The target is the T6SS immunity protein Tdi1 C-terminal domain-containing protein from Pseudomonadota, possibly just one domain of it: MTTLTWSDIFIDASLLDTSGLLANWPKTMTGKMRALGCSAFGDLYFERQNGHIERLDLLEGGTHIIASDIEEFQIMMNSPEWQETNLLTEGMCLLKEKGVERGANQFYGFAPHPAFVGRIDWANAIALDANVWHSICAQILDGNE

The starting design is a 72-residue minibinder: MRLRFDESHLSRAYREARDSDDGYIDVDEVLSGFTAEERFLDTMSRLDYRNPKAILIALFLIYNFLRYLASQ

In silico complex, binder last:
């Protein structure tokens, strides 16, 4: 039985080098924002000045408004279906069972990236430096949405 | 699934970002502080070359950097 904690699936913004991650995305990322945190797979969640919550998607690229405010975001974060869809909680259980661990400055990525395979293949999951994973994803996705 | 999001974790993270002197990041200003060469070299330095997959990642990054140089 694999038990997840929030620190397994969501990395608080105070633990991130947000500017270093943003530097990978010159075509996708613009404007002013406040980082909220990242999924274990590196998707960046952030707030705009108007209160909207957006996500930078490392698997498909681009940013999307996902909630109108922080209160709605909190509700979504407690939905098991949303957690599985957006934070990949079943896959996280698999990785923990296999002993594939992530360090403090790392995200789980995939080599090859799912864009090349056409699906997430959990056999390809690997812990990578957070900036390395963002760079791989941005090389594939930045400006191609 | 027994995972629960603790409202205090989100509220604490949000408060810390909100209360900083530069509570909002100007992404365009951040981007102006980096060159493509600096980003490339930094990324290459972070790979663990003992892992065979890192070699493949390195080749991918080199290929894309060469494409970038050719486009200048």
């Amino acid at each position: 039985m694999t038990t997840l904690t929030w620190s397994d699936i969501f990395i608080d913004a105070s633990l991130l080098d947000t500017s270093g991650l943003l530097a990978n995305w010159p075509k996708t990322m613009t404007g002013k924002m406040r980082a909220l945190g990242c999924s274990a797979f590196g998707d960046l969640y952030f707030e705009r000045q108007n209160g909207h919550i957006e996500r930078l998607d490392l698997l498909e690229g681009g940013t999307h408004i996902i909630a109108s405010d922080i209160e709605e975001f909190q509700i979504m974060m407690n939905s098991p279906e949303w957690q599985e869809t957006n934070l990949l909680t079943e896959g996280m259980c698999l990785l923990k069972e296999k002993g594939v661990e992530r360090g403090a400055n790392q995200f789980y990525g995939f080599a090859p990236h799912p864009a090349f395979v056409g699906r997430i293949d959990w056999a390809n999951a690997i812990a990578l430096d957070a900036n390395v994973w963002h760079s791989i994803c941005a090389q594939i996705l930045d400006g191609n949405e | 699934m027994r995972l629960r999001f603790d409202e205090s974790h989100l509220s604490r993270a949000y408060r810390e970002a909100r209360d900083s002197d530069d509570g909002y990041i100007d992404v365009d200003e951040v981007l102006s502080g980096f060159t493509a060469e600096e980003r490339f070299l930094d990324t290459m330095s972070r790979l663990d070359y003992r892992n065979p997959k890192a070699i493949l990642i390195a080749l991918f990054l080199i290929y894309n950097f060469l494409r970038y140089l050719a486009s200048q």

The site is broad. The binder's opening loop lies against target W6, I70, F73 and M77, its middle runs beside target K32 to R34 and past L22 and A23, and its later helices meet target I126 to I140. Below, a letter joined to a number always means a target residue, and binder residues go by position. All structures and binding effects here are predictions, with nothing measured.

The first step changes R to A at position 4, D to P at 6 and I to S at 25. Position 4 makes a backbone hydrogen bond to W6, 6 has no steady contact, and 25 packs against T18, L22 and M33. The variant is predicted to engage the target far less strongly than the starting design, which remains the running best. Proline reaches W6, while serine keeps only a backbone bond to M33. Lost nonpolar packing is a plausible cost.

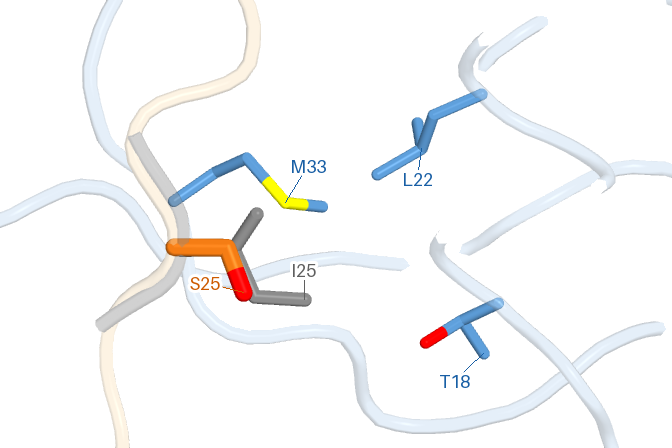
I to S at position 25 beside T18, L22 and M33, with the old side chain gray, the new one orange and target residues blue. Dashes in these pictures mark polar contacts in a single prediction; the text goes by what most predictions agree on, which may be fewer bonds.

Next come V to I at position 30, which touches S19, and L to A at 31, which touches A23 and P26. This variant is expected to roughly equal the running best, and is set aside. Isoleucine adds L22 and A23 while alanine loses contact, so gain and loss may cancel.

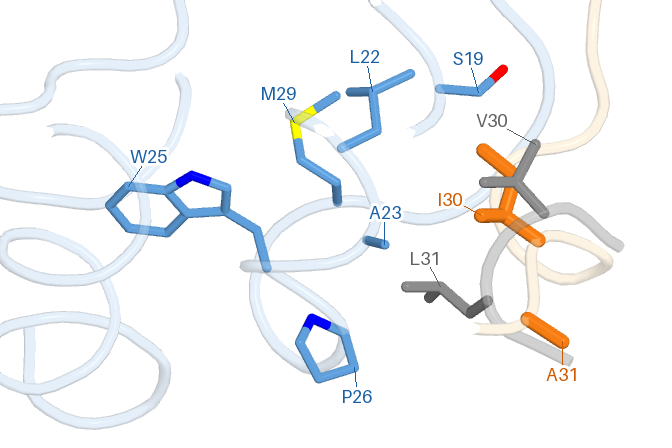
V to I at position 30 and L to A at 31, near S19, L22, A23 and P26.

The next step pairs D to E at position 26, against K32, with F to R at 60, against I136, Q139 and I140. The binder's predicted hold loosens greatly. No reliable arrangement emerges, so the new contacts are unknown, but a charged side chain probably suits those isoleucines poorly.

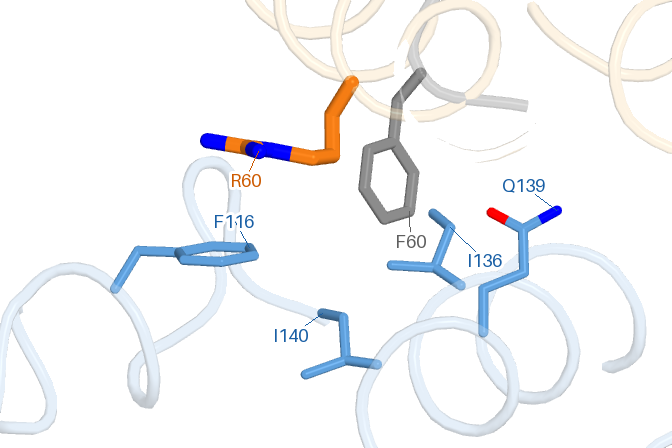
F to R at position 60, with I136, Q139 and I140.

Now S goes to K at position 11, which grazes Q74, and V to M at 27, which sits among L22, M29, T30, G31 and M33. The change is about neutral for predicted binding and is not kept. Lysine stays peripheral, and methionine preserves most of the packing and the backbone bond to G31, suggesting room for a flexible nonpolar substitute.

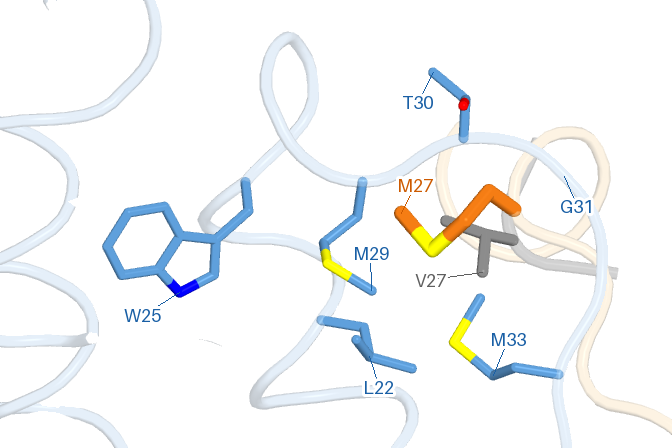
V to M at position 27, with L22, M29, T30 and M33.

Another step changes F to R at position 5 and F to V at 60. The first ring rests on W6 and M77, with a backbone bond to N78, and the second on I136, Q139 and I140. The binder is predicted to bind far less strongly, and the model cannot place it with confidence. Either ring could matter, since both cover largely nonpolar surface.

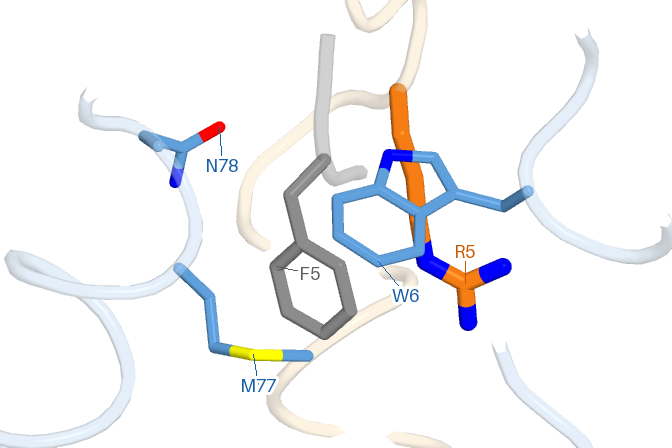
F to R at position 5 near W6, M77 and N78, with the variant laid onto the earlier design's pose.

Then come L to V at position 3, F to L at 5 and Y to R at 24. Position 3 touches L4, T5, W6 and I9, and 5 covers W6 and M77. The tyrosine lies along K32 to R34, R48 and Q49, hydrogen bonding to R34. Predicted affinity falls. Valine shifts to L4 and T89, leucine keeps only W6, and arginine sits close to R34. Reduced packing and like-charge repulsion may both contribute.

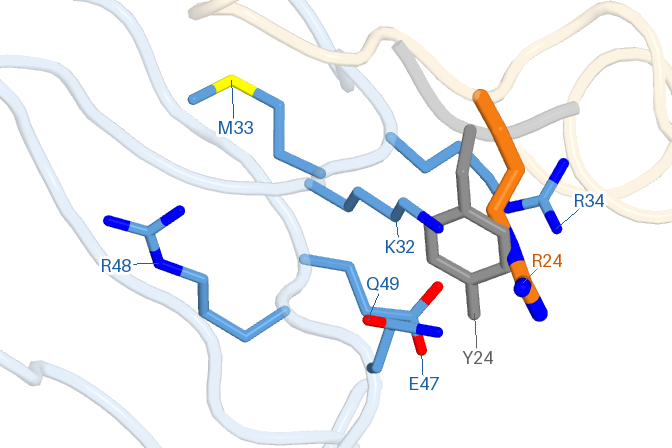
Y to R at position 24, with K32, R34 and R48.

The following mutations are F to I at position 5, on W6 and M77; A to M at 17, skimming R34; and I to A at 25, on T18, L22 and M33. In the model, this variant engages the target less strongly than the running best. Methionine gains R34 and A35, but position 5 loses M77 and N78, and 25 retains only its backbone bond. Both losses echo earlier steps, though neither is isolated.

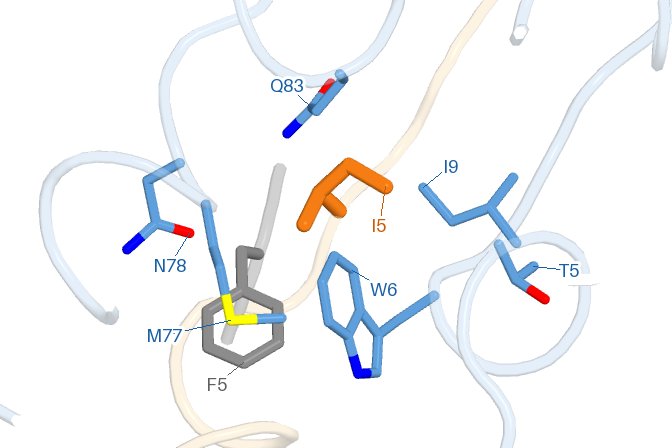
F to I at position 5, with W6, I9 and M77.

Next, E goes to N at position 7, at the edge of Q74; L to T at 31, on A23 and P26; and K to D at 53, on I126. The variant is expected to fall short of the running best. Asparagine stays marginal, threonine keeps both partners and aspartate only brushes A111 and I126. Position 43 loses a hydrogen bond to N131, but the contacts offer no clear cause.

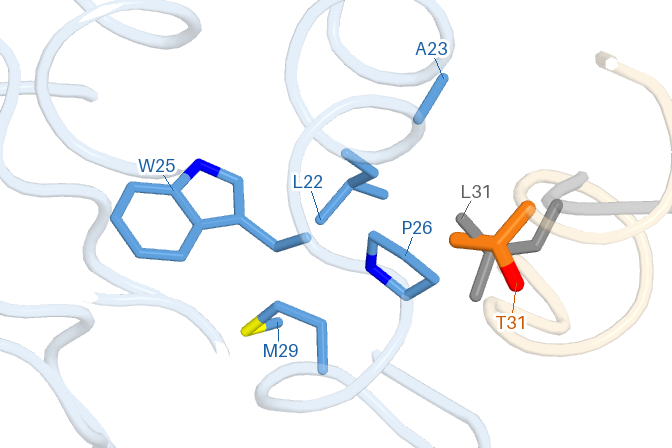
L to T at position 31, with A23 and P26.

The next step changes R to N at position 18, D to Q at 26 and K to Y at 53, which respectively graze R34, touch K32 and touch I126. The predicted hold stays about the same, and the running best stands. Those contacts persist and tyrosine adds A111, suggesting that none of these charges is essential.

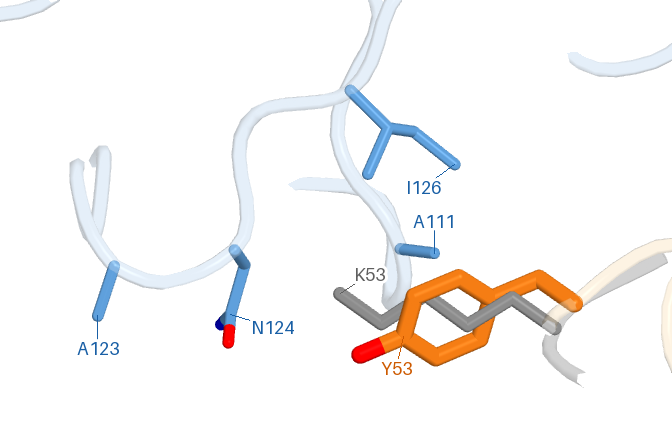
K to Y at position 53, with A111 and I126.

Now come E to Q at position 7 and R to H at 18, which skim Q74 and R34 respectively, and D to P at 26, against K32. The change hurts predicted binding. Glutamine and histidine pack more closely and proline keeps K32, but positions 24, 27 and 34 each lose some packing. Proline's rigid backbone may disturb this loop.

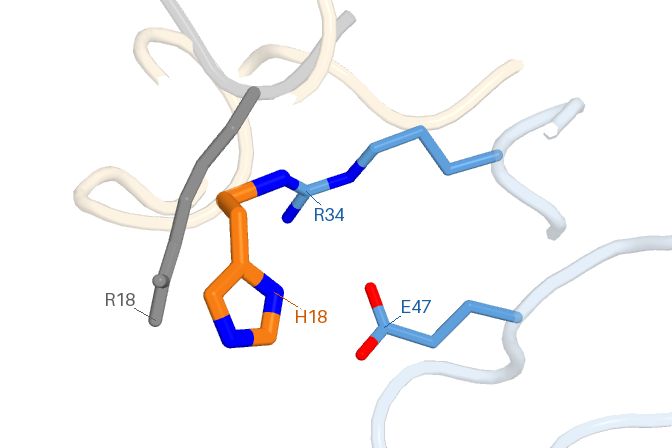
R to H at position 18, with R34 and E47.

Another step changes M to E at position 1, Y to A at 14 and V to F at 27. The methionine grazes T89, the tyrosine packs on L36, E47 and I70 and hydrogen bonds to E47, and the valine sits between L22 and M33. The binder is expected to bind far less strongly. Glutamate makes no lasting contact, alanine loses all the tyrosine's partners, and phenylalanine trades G31 and M33 packing for W25 and P26. The missing tyrosine is a likely cause, though the bulky new ring may share the blame.

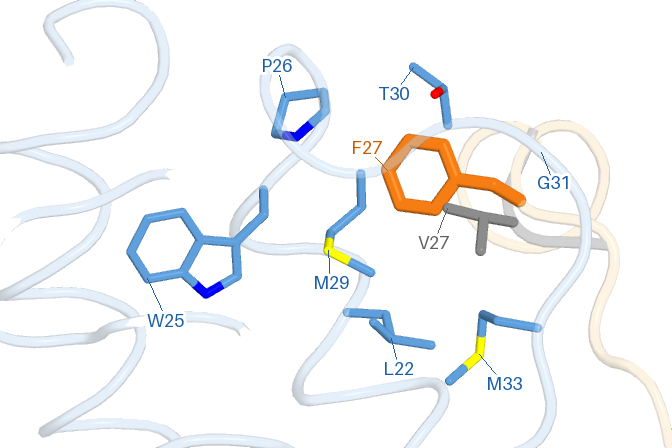
V to F at position 27, with L22, W25, P26 and M33.

Then R goes to A at position 18, R to Q at 46 and N to H at 51. Position 46 forms a salt bridge with D129 and touches N131, while 18 and 51 brush R34 and I126. Computed affinity falls. Histidine packs on I126 and bonds to the A127 backbone, but neutral glutamine keeps only N131. The lost salt bridge probably outweighs the gain.

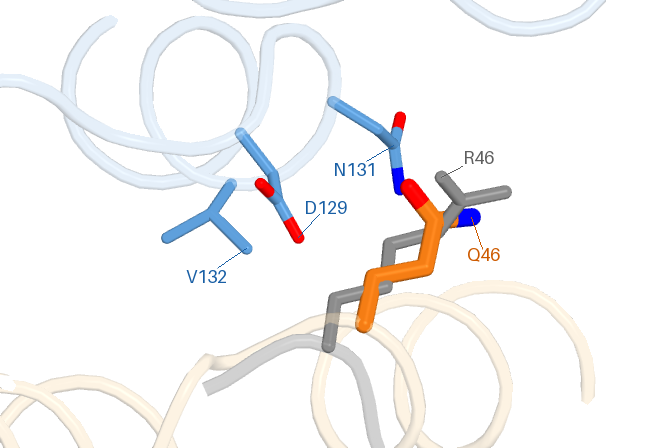
R to Q at position 46, with D129 and N131.

The next mutations are Y to F at position 24, which lies along K32 to R34, R48 and Q49, and L to I at 31, on A23 and P26. The variant is predicted to engage the target more strongly and becomes the running best. Phenylalanine keeps the packing without the hydrogen bond to R34, so the hydroxyl seems dispensable. Isoleucine exchanges A23 for L22. The contacts do not show why this helps.

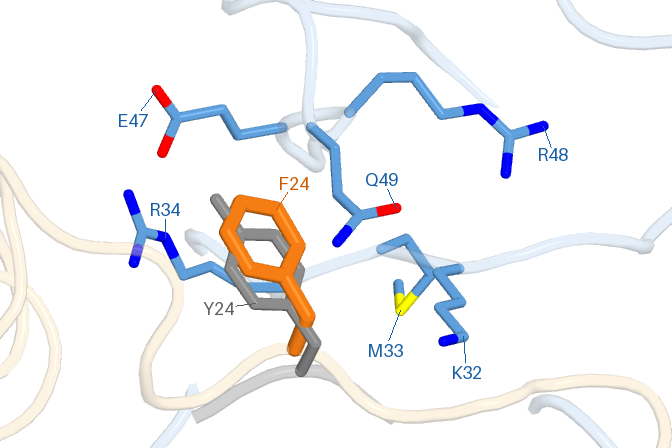
Y to F at position 24, with M33, R34, R48 and Q49.

On that design, R goes to P at position 4, L to F at 10 and A to E at 54. Position 4 has its backbone bond to W6, 10 now touches L36 and I70, and 54 has no steady partner. The variant is expected to surpass the running best, and replaces it. Proline gives up the bond, but phenylalanine adds F73 and glutamate packs against L128. Fuller coverage of nonpolar surface may explain the gain.

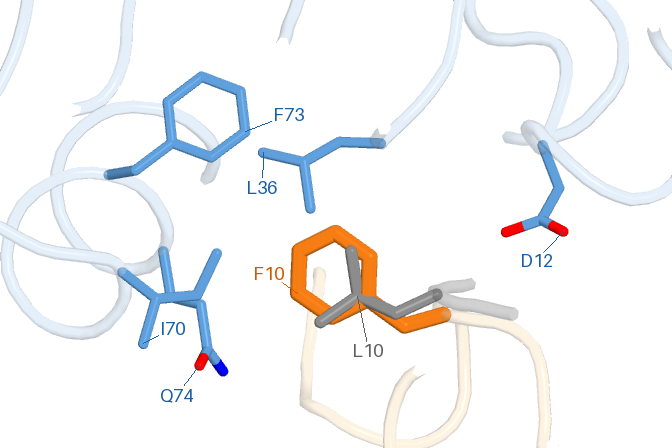
L to F at position 10, with L36, I70 and F73.

Next are L to E at position 3, S to D at 20 and F to Y at 34. The leucine packs on L4, W6 and I9 with a backbone bond to Q83, the serine makes no regular contact, and the phenylalanine touches A23. The predicted hold tightens, and all three mutations carry forward. Position 3 swaps its contacts for a backbone bond to W6, aspartate stays clear, tyrosine keeps A23, and position 7 gains a hydrogen bond to Q74. The opening loop may settle better, but the cause is uncertain.

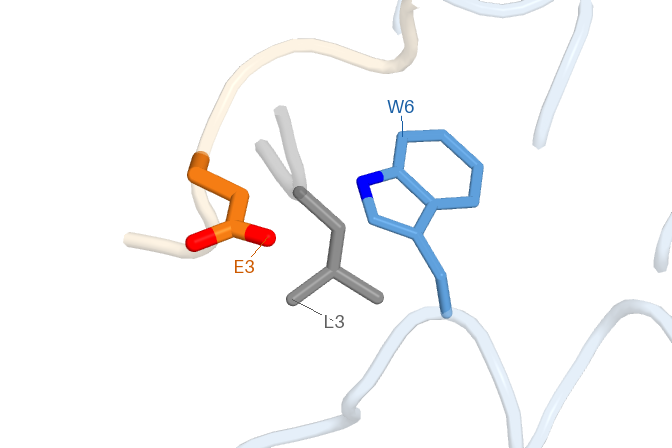
L to E at position 3 beside W6, with the old binder laid onto the new pose.

Now A goes to K at position 13, which is out of steady contact, and L to I at 47, on V132. The change is about neutral for predicted binding and is dropped. Lysine finds no partner and isoleucine still meets V132, as one might expect of a similar nonpolar side chain.

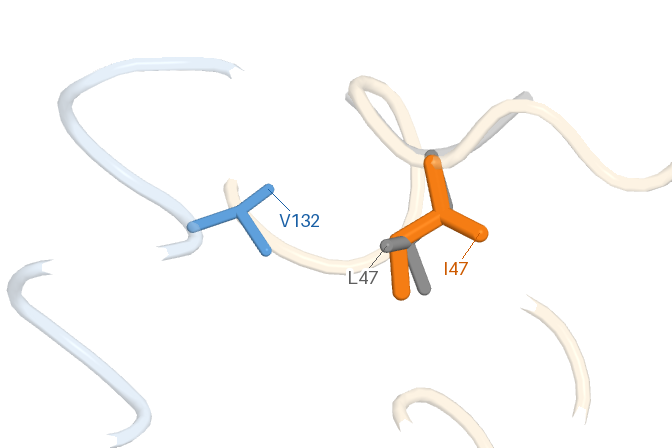
L to I at position 47, with V132.

The next step changes E to N at position 16, E to A at 29 and K to A at 53. Of these, only the lysine has a steady contact, with I126. The binder is predicted to bind about as strongly, so the running best stands. Positions 16 and 29 remain free and alanine merely grazes I126, suggesting that this packing contributes little.

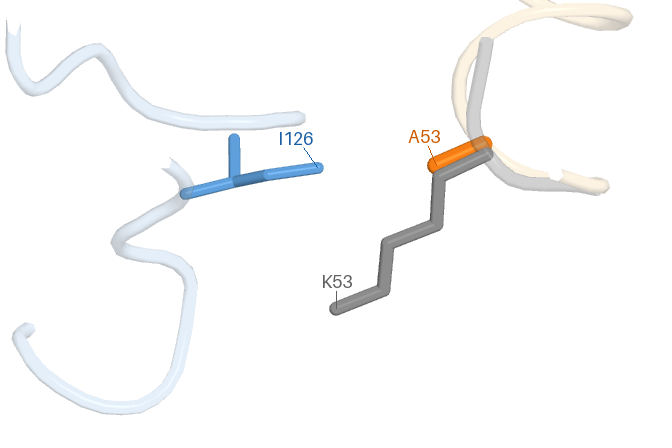
K to A at position 53, with I126.

The best design overall carries the mutations kept at positions 3, 4, 10, 20, 24, 31, 34 and 54. It has a confidently modelled interface and far better predicted binding than the start: MREPFDESHFSRAYREARDDDDGFIDVDEVISGYTAEERFLDTMSRLDYRNPKEILIALFLIYNFLRYLASQ

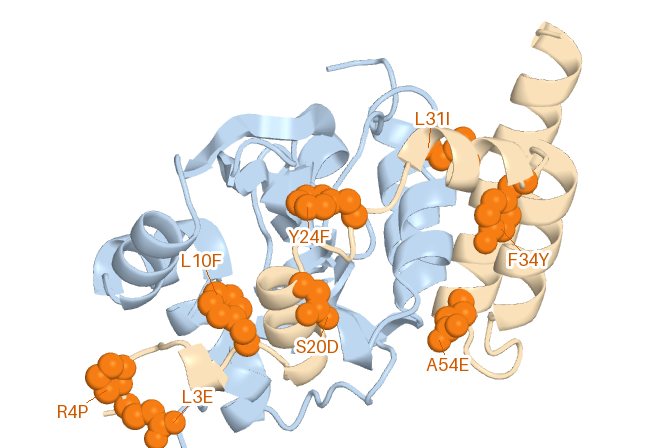
The whole final complex, with the target pale blue, the binder pale orange and side chains that differ from the start as orange spheres.

Because mutations came in groups, lessons about single positions remain inferences. The predictions favor aromatic rings at binder position 5 against W6 and M77, at 10 against L36, I70 and F73, at 24 along M33 and R34, and at 60 against I136 and I140. They favor medium-sized nonpolar side chains at 25, 27 and 31, with backbone bonds from 25 to M33 and from 27 to G31. The polar anchors to keep are tyrosine at 14, bonding to E47, and arginine at 46, pairing with D129. Positions 13, 16, 29 and 53 look more forgiving, although aspartate at 53 appears in a variant predicted to be weaker. The predictions argue against shrinking positions 5, 14, 25 or 60, placing arginine at 5, 24 or 60, or putting proline at 26 or a bulky ring at 27.